User: Here are a transcriptional regulator from Herbaspirillum, possibly just one domain, and a nanobody designed against it. How does the nanobody sit?
Target: MTLIDYLNSVPMDRRAALAAYCETSFDYLRQIGYGNRPCSPLIAVCLERASQGLITRKDLFPNDWARLWPELDDKQD
Starting design: QVQLQESGGGLVQAGGSLRLSCAASGSIFSNAIVGWYRQAPGKQREFVAISLANFDSYAGSVKGRFTISRDNAKNTVYLQMNSLEPEDTAVYYCNVEKKAYDYWGQGTQVTVSA

Predicted complex (target, then binder):
């Protein structure tokens, strides 16, 4: 599921809660989803927790997640 | 079937305080998004406070006045409401969101008089 698909699925009365939890605006989250703004590691953690795993830190940082979160890399020696 | 029961609402004068409680009939708060929402007459239900992973977030209009807390051992979440204003008048609902499950209480009326 894409970030945009997830954000569109969030009920209107819950969008402010998600934005507050991520310490940003809902519009900024949409701009991340469109690729217009970079995702920060904090926002990625918050989105993973708030979406309860529907959107993950690996999804948001596909090239860097293993370096940012080594504990997620089961194949690390 | 898990049920949520709010209590602690009522009539209070502006500047006063109330503490809302929300008790669950089962152990559902762990790893859940737990929160309070409110709905005033003629308005859409709006976010008040949520608690997730020991991090609490508030709507701007209540920040600094309201405090969410929870006691997982008692399956209860609280909303301490201080410095109440007439604009806080609404039905307050507790909510627990856990993966595919979305539990709502029936609501408790809070009325703040001038």
């Amino acid at each position: 599921m894409t970030l945009i698909d997830y954000l569109n699925s969030v009920p209107m009365d819950r969008r402010a809660a998600l934005a507050a939890y991520c310490e940003t605006s809902f519009d900024y989250l949409r701009q991340i989803g469109y690729g217009n703004r970079p995702c920060s590691p904090l926002i990625a953690v918050c989105l993973e927790r708030a979406s309860q795993g529907l959107i993950t830190r690996k999804d948001l940082f596909p090239n860097d997640w293993a370096r940012l979160w080594p504990e997620l890399d089961d194949k690390q020696d | 079937q898990v049920q949520l029961q709010e209590s602690g609402g009522g009539l209070v004068q502006a500047g006063g305080s109330l503490r809302l409680s929300c008790a669950a009939s089962g152990s559902i708060f762990s790893n859940a998004i737990v929160g309070w929402y409110r709905q005033a007459p003629g308005k859409q239900r709006e976010f008040v406070a949520i608690s997730l992973a020991n991090f609490d977030s508030y709507a701007g209009s209540v920040k600094g006045r309201f405090t969410i807390s929870r006691d997982n051992a008692k399956n209860t979440v609280y909303l301490q409401m201080n410095s109440l204003e007439p604009e806080d008048t609404a039905v307050y609902y507790c909510n627990v969101e856990k993966k595919a499950y979305d539990y709502w209480g029936q609501g408790t009326q809070v009325t703040v008089s001038a």

Advisor: All structures and outcomes here are computed rather than measured. Numbering runs sequentially along each chain, with no antibody scheme.

The binder's CDR3 gathers around target Arg14: Glu97 and Asp102 form salt bridges and Asn95 a hydrogen bond. In CDR2, Ile50, Leu52, Ala53, Phe55 and Ser57 cover a helical patch comprising target Ala17, Ala20, Tyr21, Arg49 and Ala50. From the framework, Phe47 rests on target alanines and Arg45 pairs with target Asp13.

User: Quick check on the binder's Asp102→Gln: gain, loss, or wash?

Advisor: A large predicted loss. This CDR3 change removes a salt bridge to target Arg14, and the mutant finds no reliable pose. The negative charge probably helps anchor the loop.

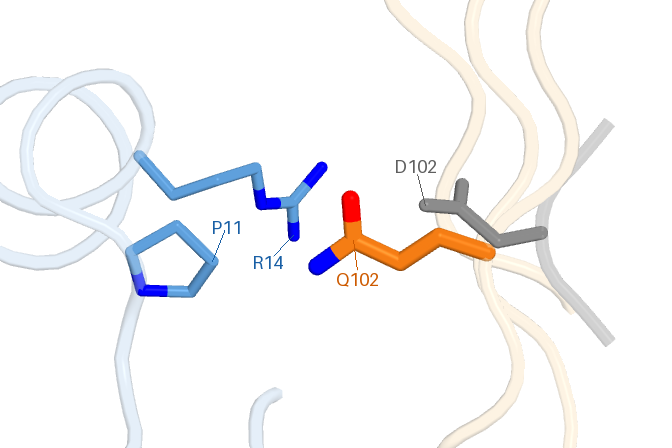
Asp102→Gln near target Pro11 and Arg14, with the old side chain gray, the new one orange and target residues blue. Dashes in these pictures mark polar contacts in a single prediction; the text follows the consensus of the predictions, so the two can differ.

User: Is Ala53→Asp with Glu97→Asp worth synthesizing for tighter binding?

Advisor: Yes, it is predicted to bind better. Binder Ala53 merely touches target Arg49, whereas Asp53 forms a salt bridge with it. The shorter Asp97 keeps the bridge to target Arg14 and adds hydrogen bonding to target Gln52. Binder Ile50 loses target Tyr21, and Asn95 loses its hydrogen bond. Neither change can take sole credit, and both enter the working design.

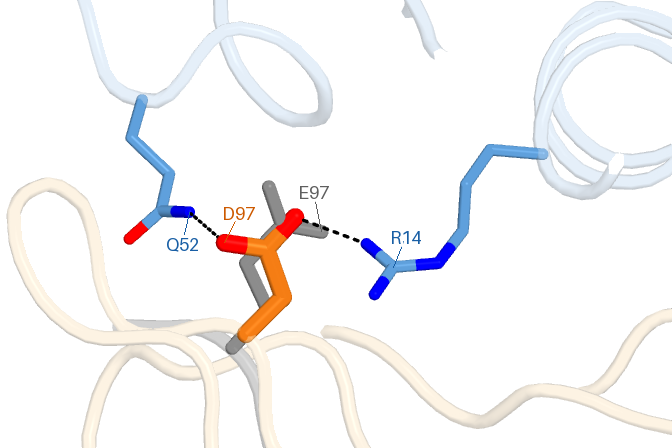
Glu97→Asp with target Arg14 and Gln52.

User: What happens to binding with Ala32→Asp?

Advisor: It is predicted to go down. Neither side chain at this CDR1 position keeps steady contact with the target, so the contacts don't explain the drop.

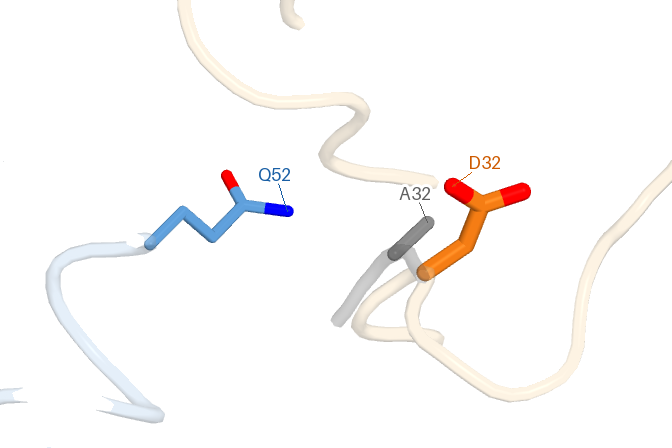
Ala32→Asp near target Gln52.

User: Leu52→Gly with Ser57→Thr: gain, loss, or wash?

Advisor: A heavy predicted loss, with no dependable pose. Binder Leu52 lies against target Tyr21 and Arg49, and Ser57 against Ala20. Glycine removes that leucine packing, a plausible cause, though threonine may contribute.

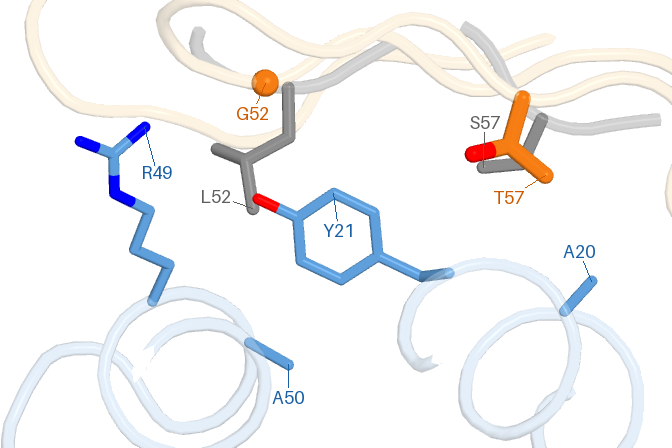
Leu52→Gly and Ser57→Thr with target Ala20, Tyr21, Arg49 and Ala50.

User: Would Asp53→Leu with Ser57→Gly be worth making?

Advisor: No, it is predicted to bind far worse, and its placement is uncertain. Leucine cannot form a salt bridge with target Arg49, and glycine removes the side chain touching target Ala20. Either could matter.

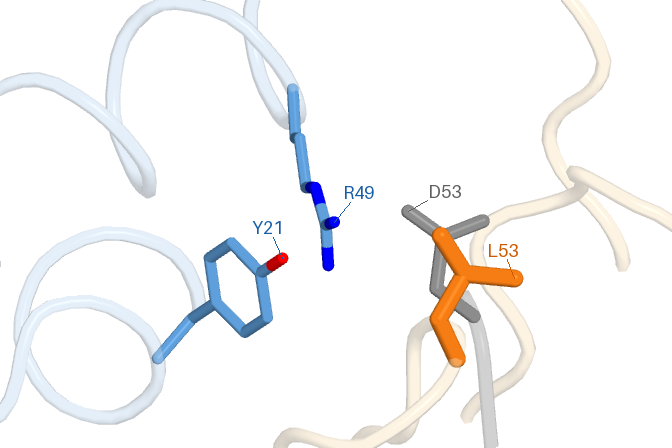
Asp53→Leu with target Tyr21 and Arg49.

User: What does Phe55→Lys do to binding?

Advisor: It is expected to go up. Binder Phe55 only leans on target Tyr21. Lysine keeps that packing, hydrogen-bonds to the tyrosine's backbone and reaches target Glu23 for a salt bridge. A long nonpolar stem with a positive tip seems to suit this spot. Lys55 joins the working design.

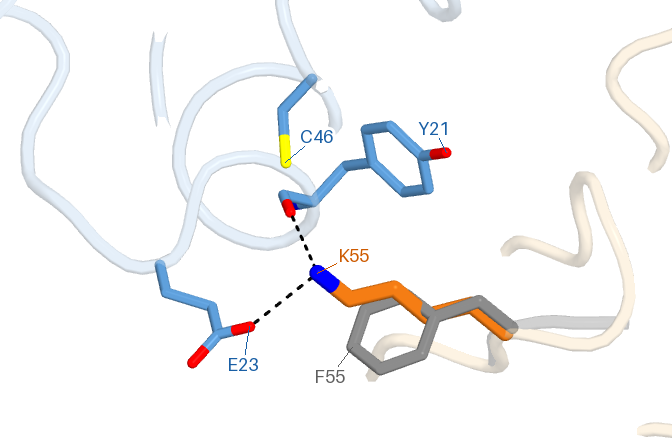
Phe55→Lys with target Tyr21, Glu23 and Cys46.

User: Gain, loss, or wash for Leu52→Glu?

Advisor: A large predicted loss, with no trustworthy pose. Although target Arg49 is nearby, binder Leu52 also covers the ring of target Tyr21, where a partly buried charge would probably be costly.

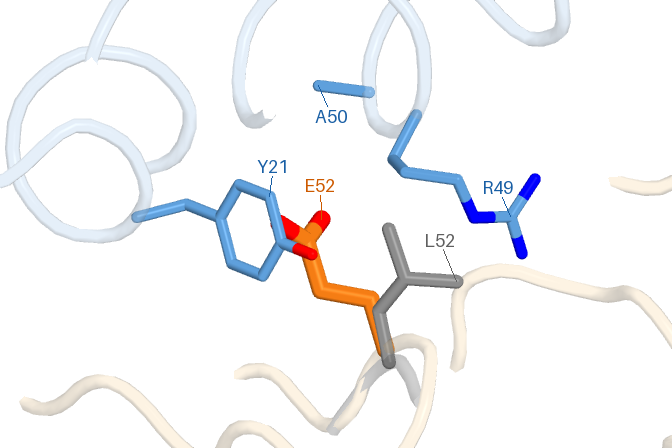
Leu52→Glu laid onto the working design's pose, with target Tyr21, Arg49 and Ala50.

User: Is Leu52→Ile worth synthesizing?

Advisor: Probably not; predicted binding looks unchanged. Isoleucine, similarly sized and nonpolar, keeps the packing against target Tyr21 and Arg49 and also touches Ala50, to no clear benefit.

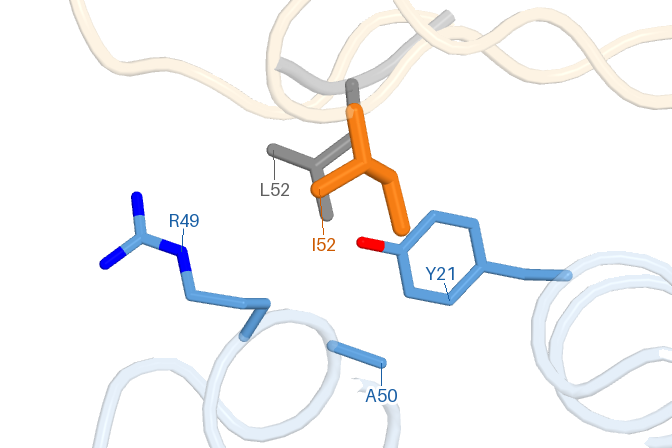
Leu52→Ile with target Tyr21, Arg49 and Ala50.

User: What happens to binding in the Ser57→Ala mutant?

Advisor: It is predicted to stay put. Alanine still meets target Ala20 and adds Tyr21, while binder Asp97 loses its backbone hydrogen bond to target Gln52. The serine hydroxyl appears dispensable.

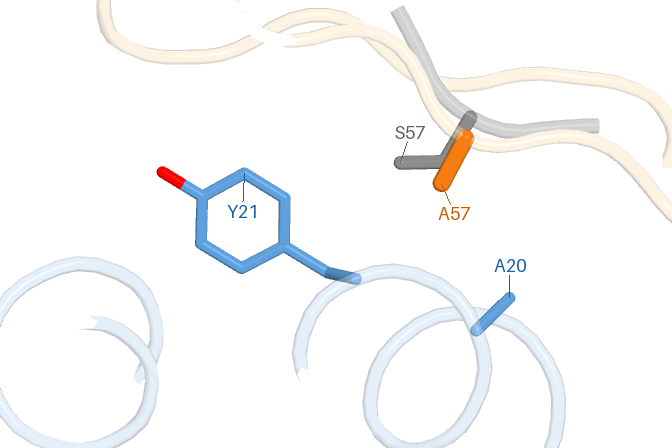
Ser57→Ala with target Ala20 and Tyr21.

User: Quick check on Leu52→Thr: gain, loss, or wash?

Advisor: A predicted wash. Threonine preserves contact with target Tyr21 and Arg49 and hydrogen-bonds to the tyrosine. Binder Ser57 picks up Tyr21, while Lys55 stops packing against target Glu23. Some uncharged polarity seems acceptable here.

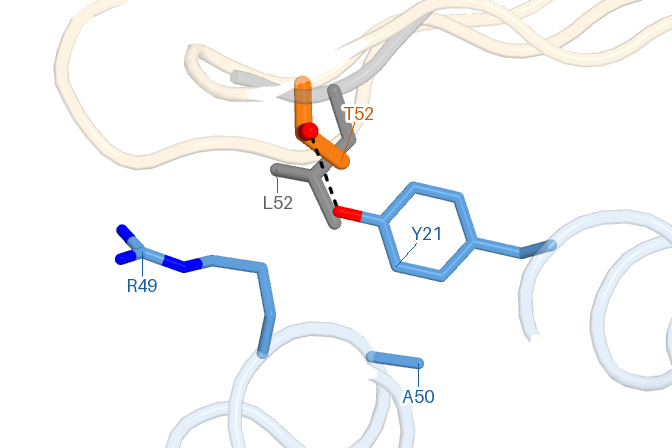
Leu52→Thr with target Tyr21, Arg49 and Ala50.

User: Should I make Asn95→Glu for tighter binding?

Advisor: No, it is predicted to bind worse. Binder Asn95 only grazes target Arg14, while glutamate presses against it and forms a salt bridge, so the contacts don't account for the loss. Perhaps another acid near Asp97 and Asp102 is too many.

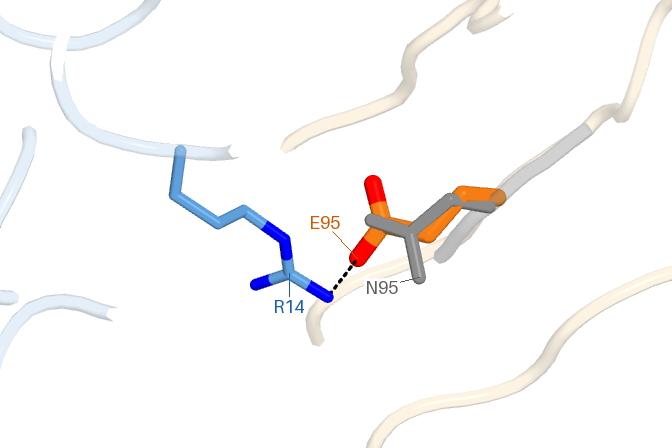
Asn95→Glu with target Arg14.

User: How does binding respond to Leu52→Ile with Asp97→Arg?

Advisor: It is expected to stay about level. Isoleucine again adds target Ala50. Binder Arg97 gives up the salt bridge and puts positive charge beside target Arg14, but packs against it and keeps the backbone hydrogen bond to target Gln52. Binder Trp104 also settles against Arg14, so packing may compensate. Since isoleucine alone is neutral, the acid at 97 appears replaceable.

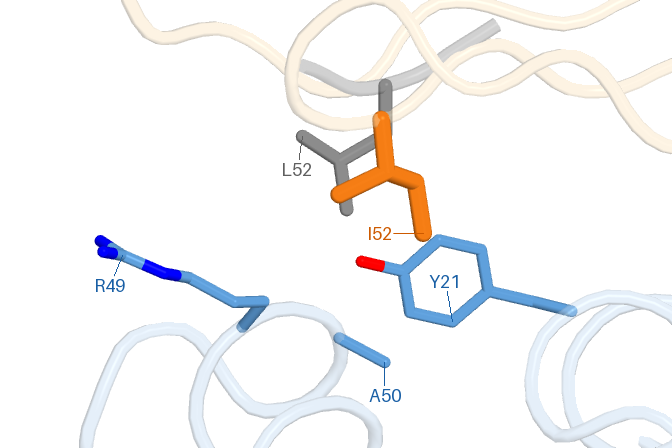
Leu52→Ile with target Tyr21, Arg49 and Ala50.

User: Lys55→Trp: gain, loss, or wash?

Advisor: A predicted loss. Tryptophan touches target Tyr21 but loses the hydrogen bond to its backbone and the salt bridge to target Glu23. As with phenylalanine, aromatic packing alone seems to offer less.

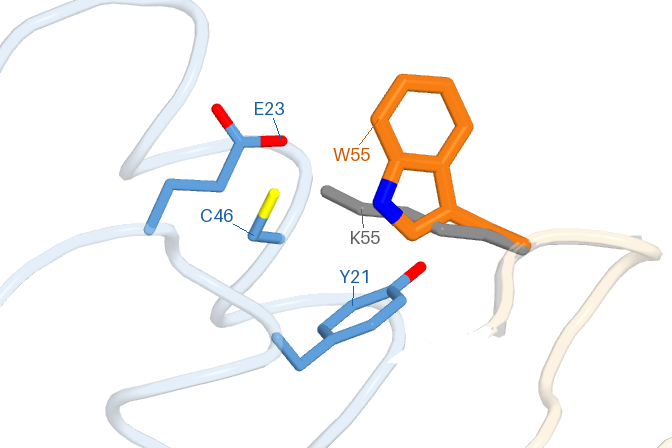
Lys55→Trp with target Tyr21, Glu23 and Cys46.

User: Is Leu52→Phe with Asp102→Asn worth making?

Advisor: No, its predicted binding is weaker. Phenylalanine keeps leucine's partners, while Asn102 offers target Arg14 a hydrogen bond in place of a salt bridge. Binder Asn95 regains its bond to Arg14, but Ile33 leaves target Ala50 and Asp97 stops bonding to target Gln52. The lost charge is a suspect, given the Gln102 mutant, though the larger ring may share the blame.

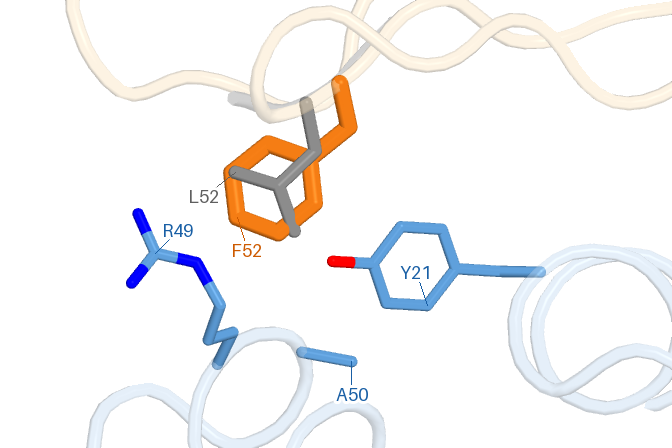
Leu52→Phe with target Tyr21, Arg49 and Ala50.

User: What happens with Leu52→Pro and Asn95→Ser?

Advisor: Predicted binding falls sharply. Proline keeps target Tyr21 but loses Arg49. Binder Ser95 and Tyr37 hydrogen-bond to target Arg14, Trp104 touches it, and Asn54 bonds to Tyr21. However, Asp97 loses its salt bridge and Lys55 its packing on target Glu23. Proline may distort CDR2, but the changes aren't separated.

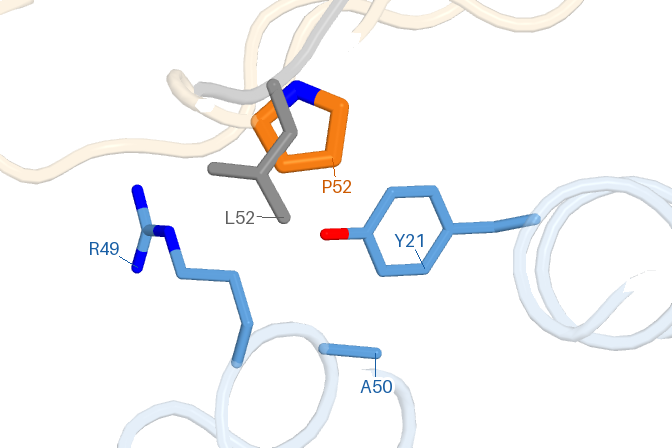
Leu52→Pro with target Tyr21, Arg49 and Ala50.

User: Gain, loss, or wash for Ser57→Glu with Asn95→Gly?

Advisor: A predicted loss. Binder Glu57 still touches target Ala20 but sits near the like-charged Glu23, while Gly95, like asparagine, hardly reaches target Arg14. Despite new contacts from binder Asn31, Tyr37 and Val96, Asp97 loses its salt bridge and some bonding to target Gln52. Repulsion or a looser CDR3 could be responsible.

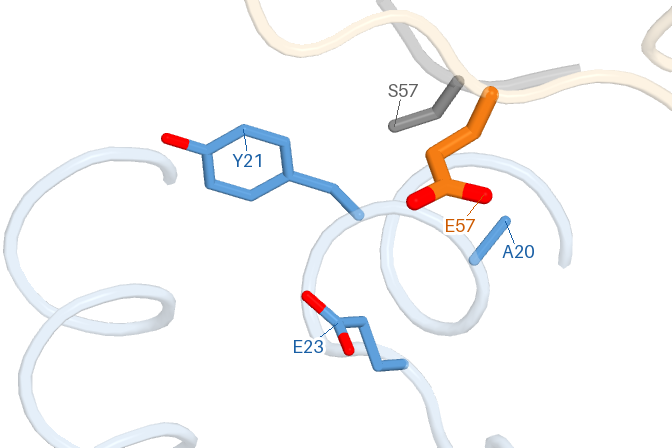
Ser57→Glu with target Ala20, Tyr21 and Glu23.

User: Would Ser57→Pro be worth synthesizing?

Advisor: Probably not; predicted binding is much the same. Like alanine, proline keeps target Ala20 and adds Tyr21, suggesting that several compact side chains fit.

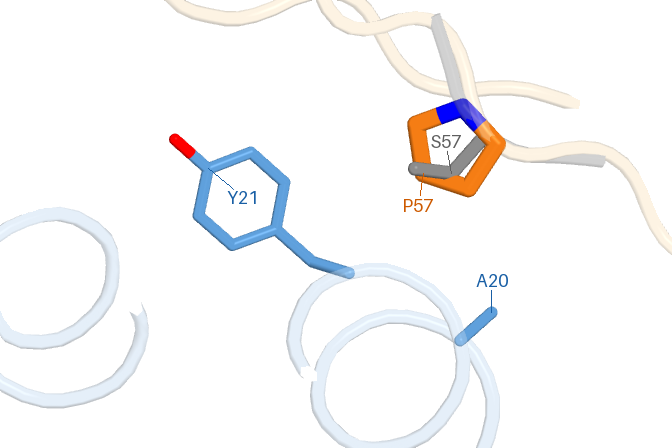
Ser57→Pro with target Ala20 and Tyr21.

User: What does Asn95→Lys do to binding?

Advisor: It is expected to drop steeply. Lysine replaces a glancing contact with a positive charge close to target Arg14. Repulsion is plausible, and since glutamate also loses, this position may have little tolerance for long, charged side chains.

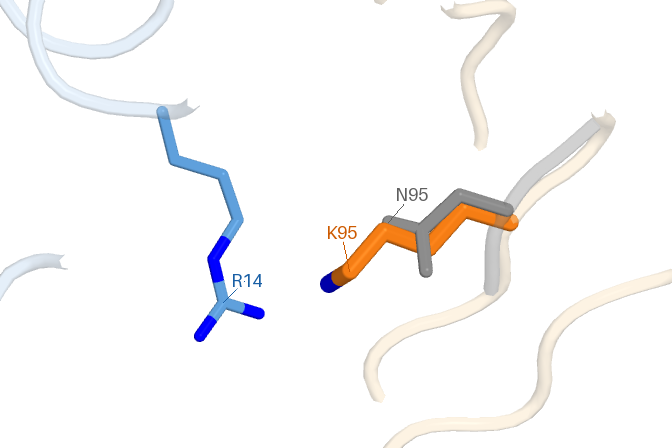
Asn95→Lys with target Arg14.

User: Ser57→Met with Tyr58→Arg: gain, loss, or wash?

Advisor: A large predicted loss. Binder Met57 touches target Ala20 and Tyr21, while Arg58 gives up the tyrosine's faint contact with Ala20. These small shifts don't explain the drop or show which change causes it.

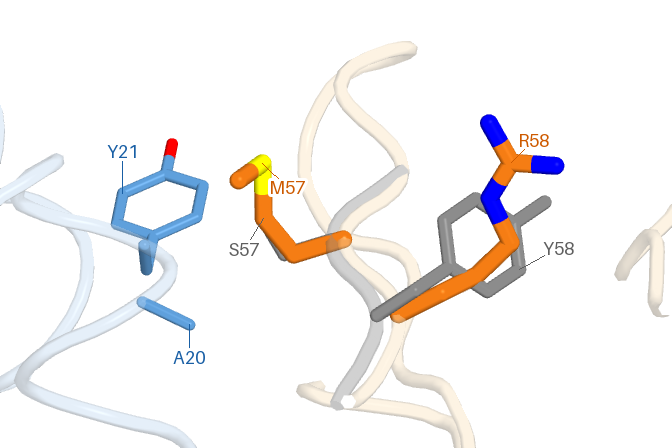
Ser57→Met and Tyr58→Arg with target Ala20 and Tyr21.

User: Which design comes out best?

Advisor: The working design carrying Ala53→Asp, Phe55→Lys and Glu97→Asp. It is predicted to bind far better than the start, with moderate confidence in the modelled interface.
Final design: QVQLQESGGGLVQAGGSLRLSCAASGSIFSNAIVGWYRQAPGKQREFVAISLDNKDSYAGSVKGRFTISRDNAKNTVYLQMNSLEPEDTAVYYCNVDKKAYDYWGQGTQVTVSA

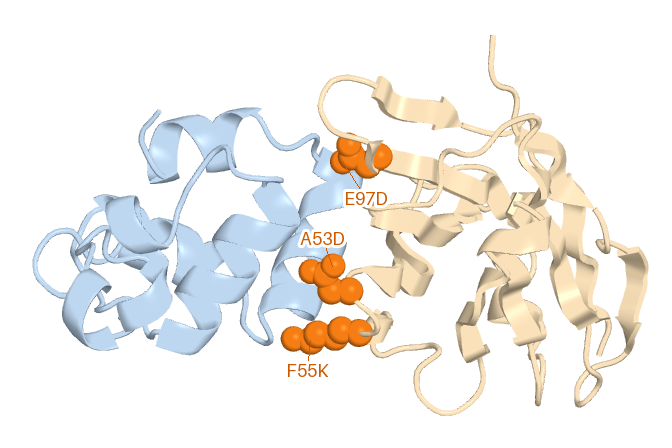
The final complex, with the target pale blue, the binder pale orange and the changed side chains as orange spheres.

User: So what does this target want from a binder?

Advisor: The predictions favor a snug patch over its helices, ringed by complementary charges. On the binder, keep an acid at 102 for target Arg14 and lysine, rather than an aromatic, at 55 for target Tyr21 and Glu23. Asp53, facing target Arg49, and Asp97, facing Arg14 and Gln52, are favored as a pair, though 97 also tolerates arginine.

Binder position 52 suits a medium-sized, uncharged side chain against target Tyr21 and Arg49: leucine, isoleucine or threonine. Position 57 suits compact serine, alanine or proline over target Ala20. Binder Ile33, Arg45, Phe47, Ile50 and Lys99 complete the interface, but no mutant tests them.

The predictions argue against removing the charge at 102, placing an acid at 32 or 52, or putting a long side chain of either charge at 95. An extra contact, even a salt bridge, does not by itself mean better predicted binding.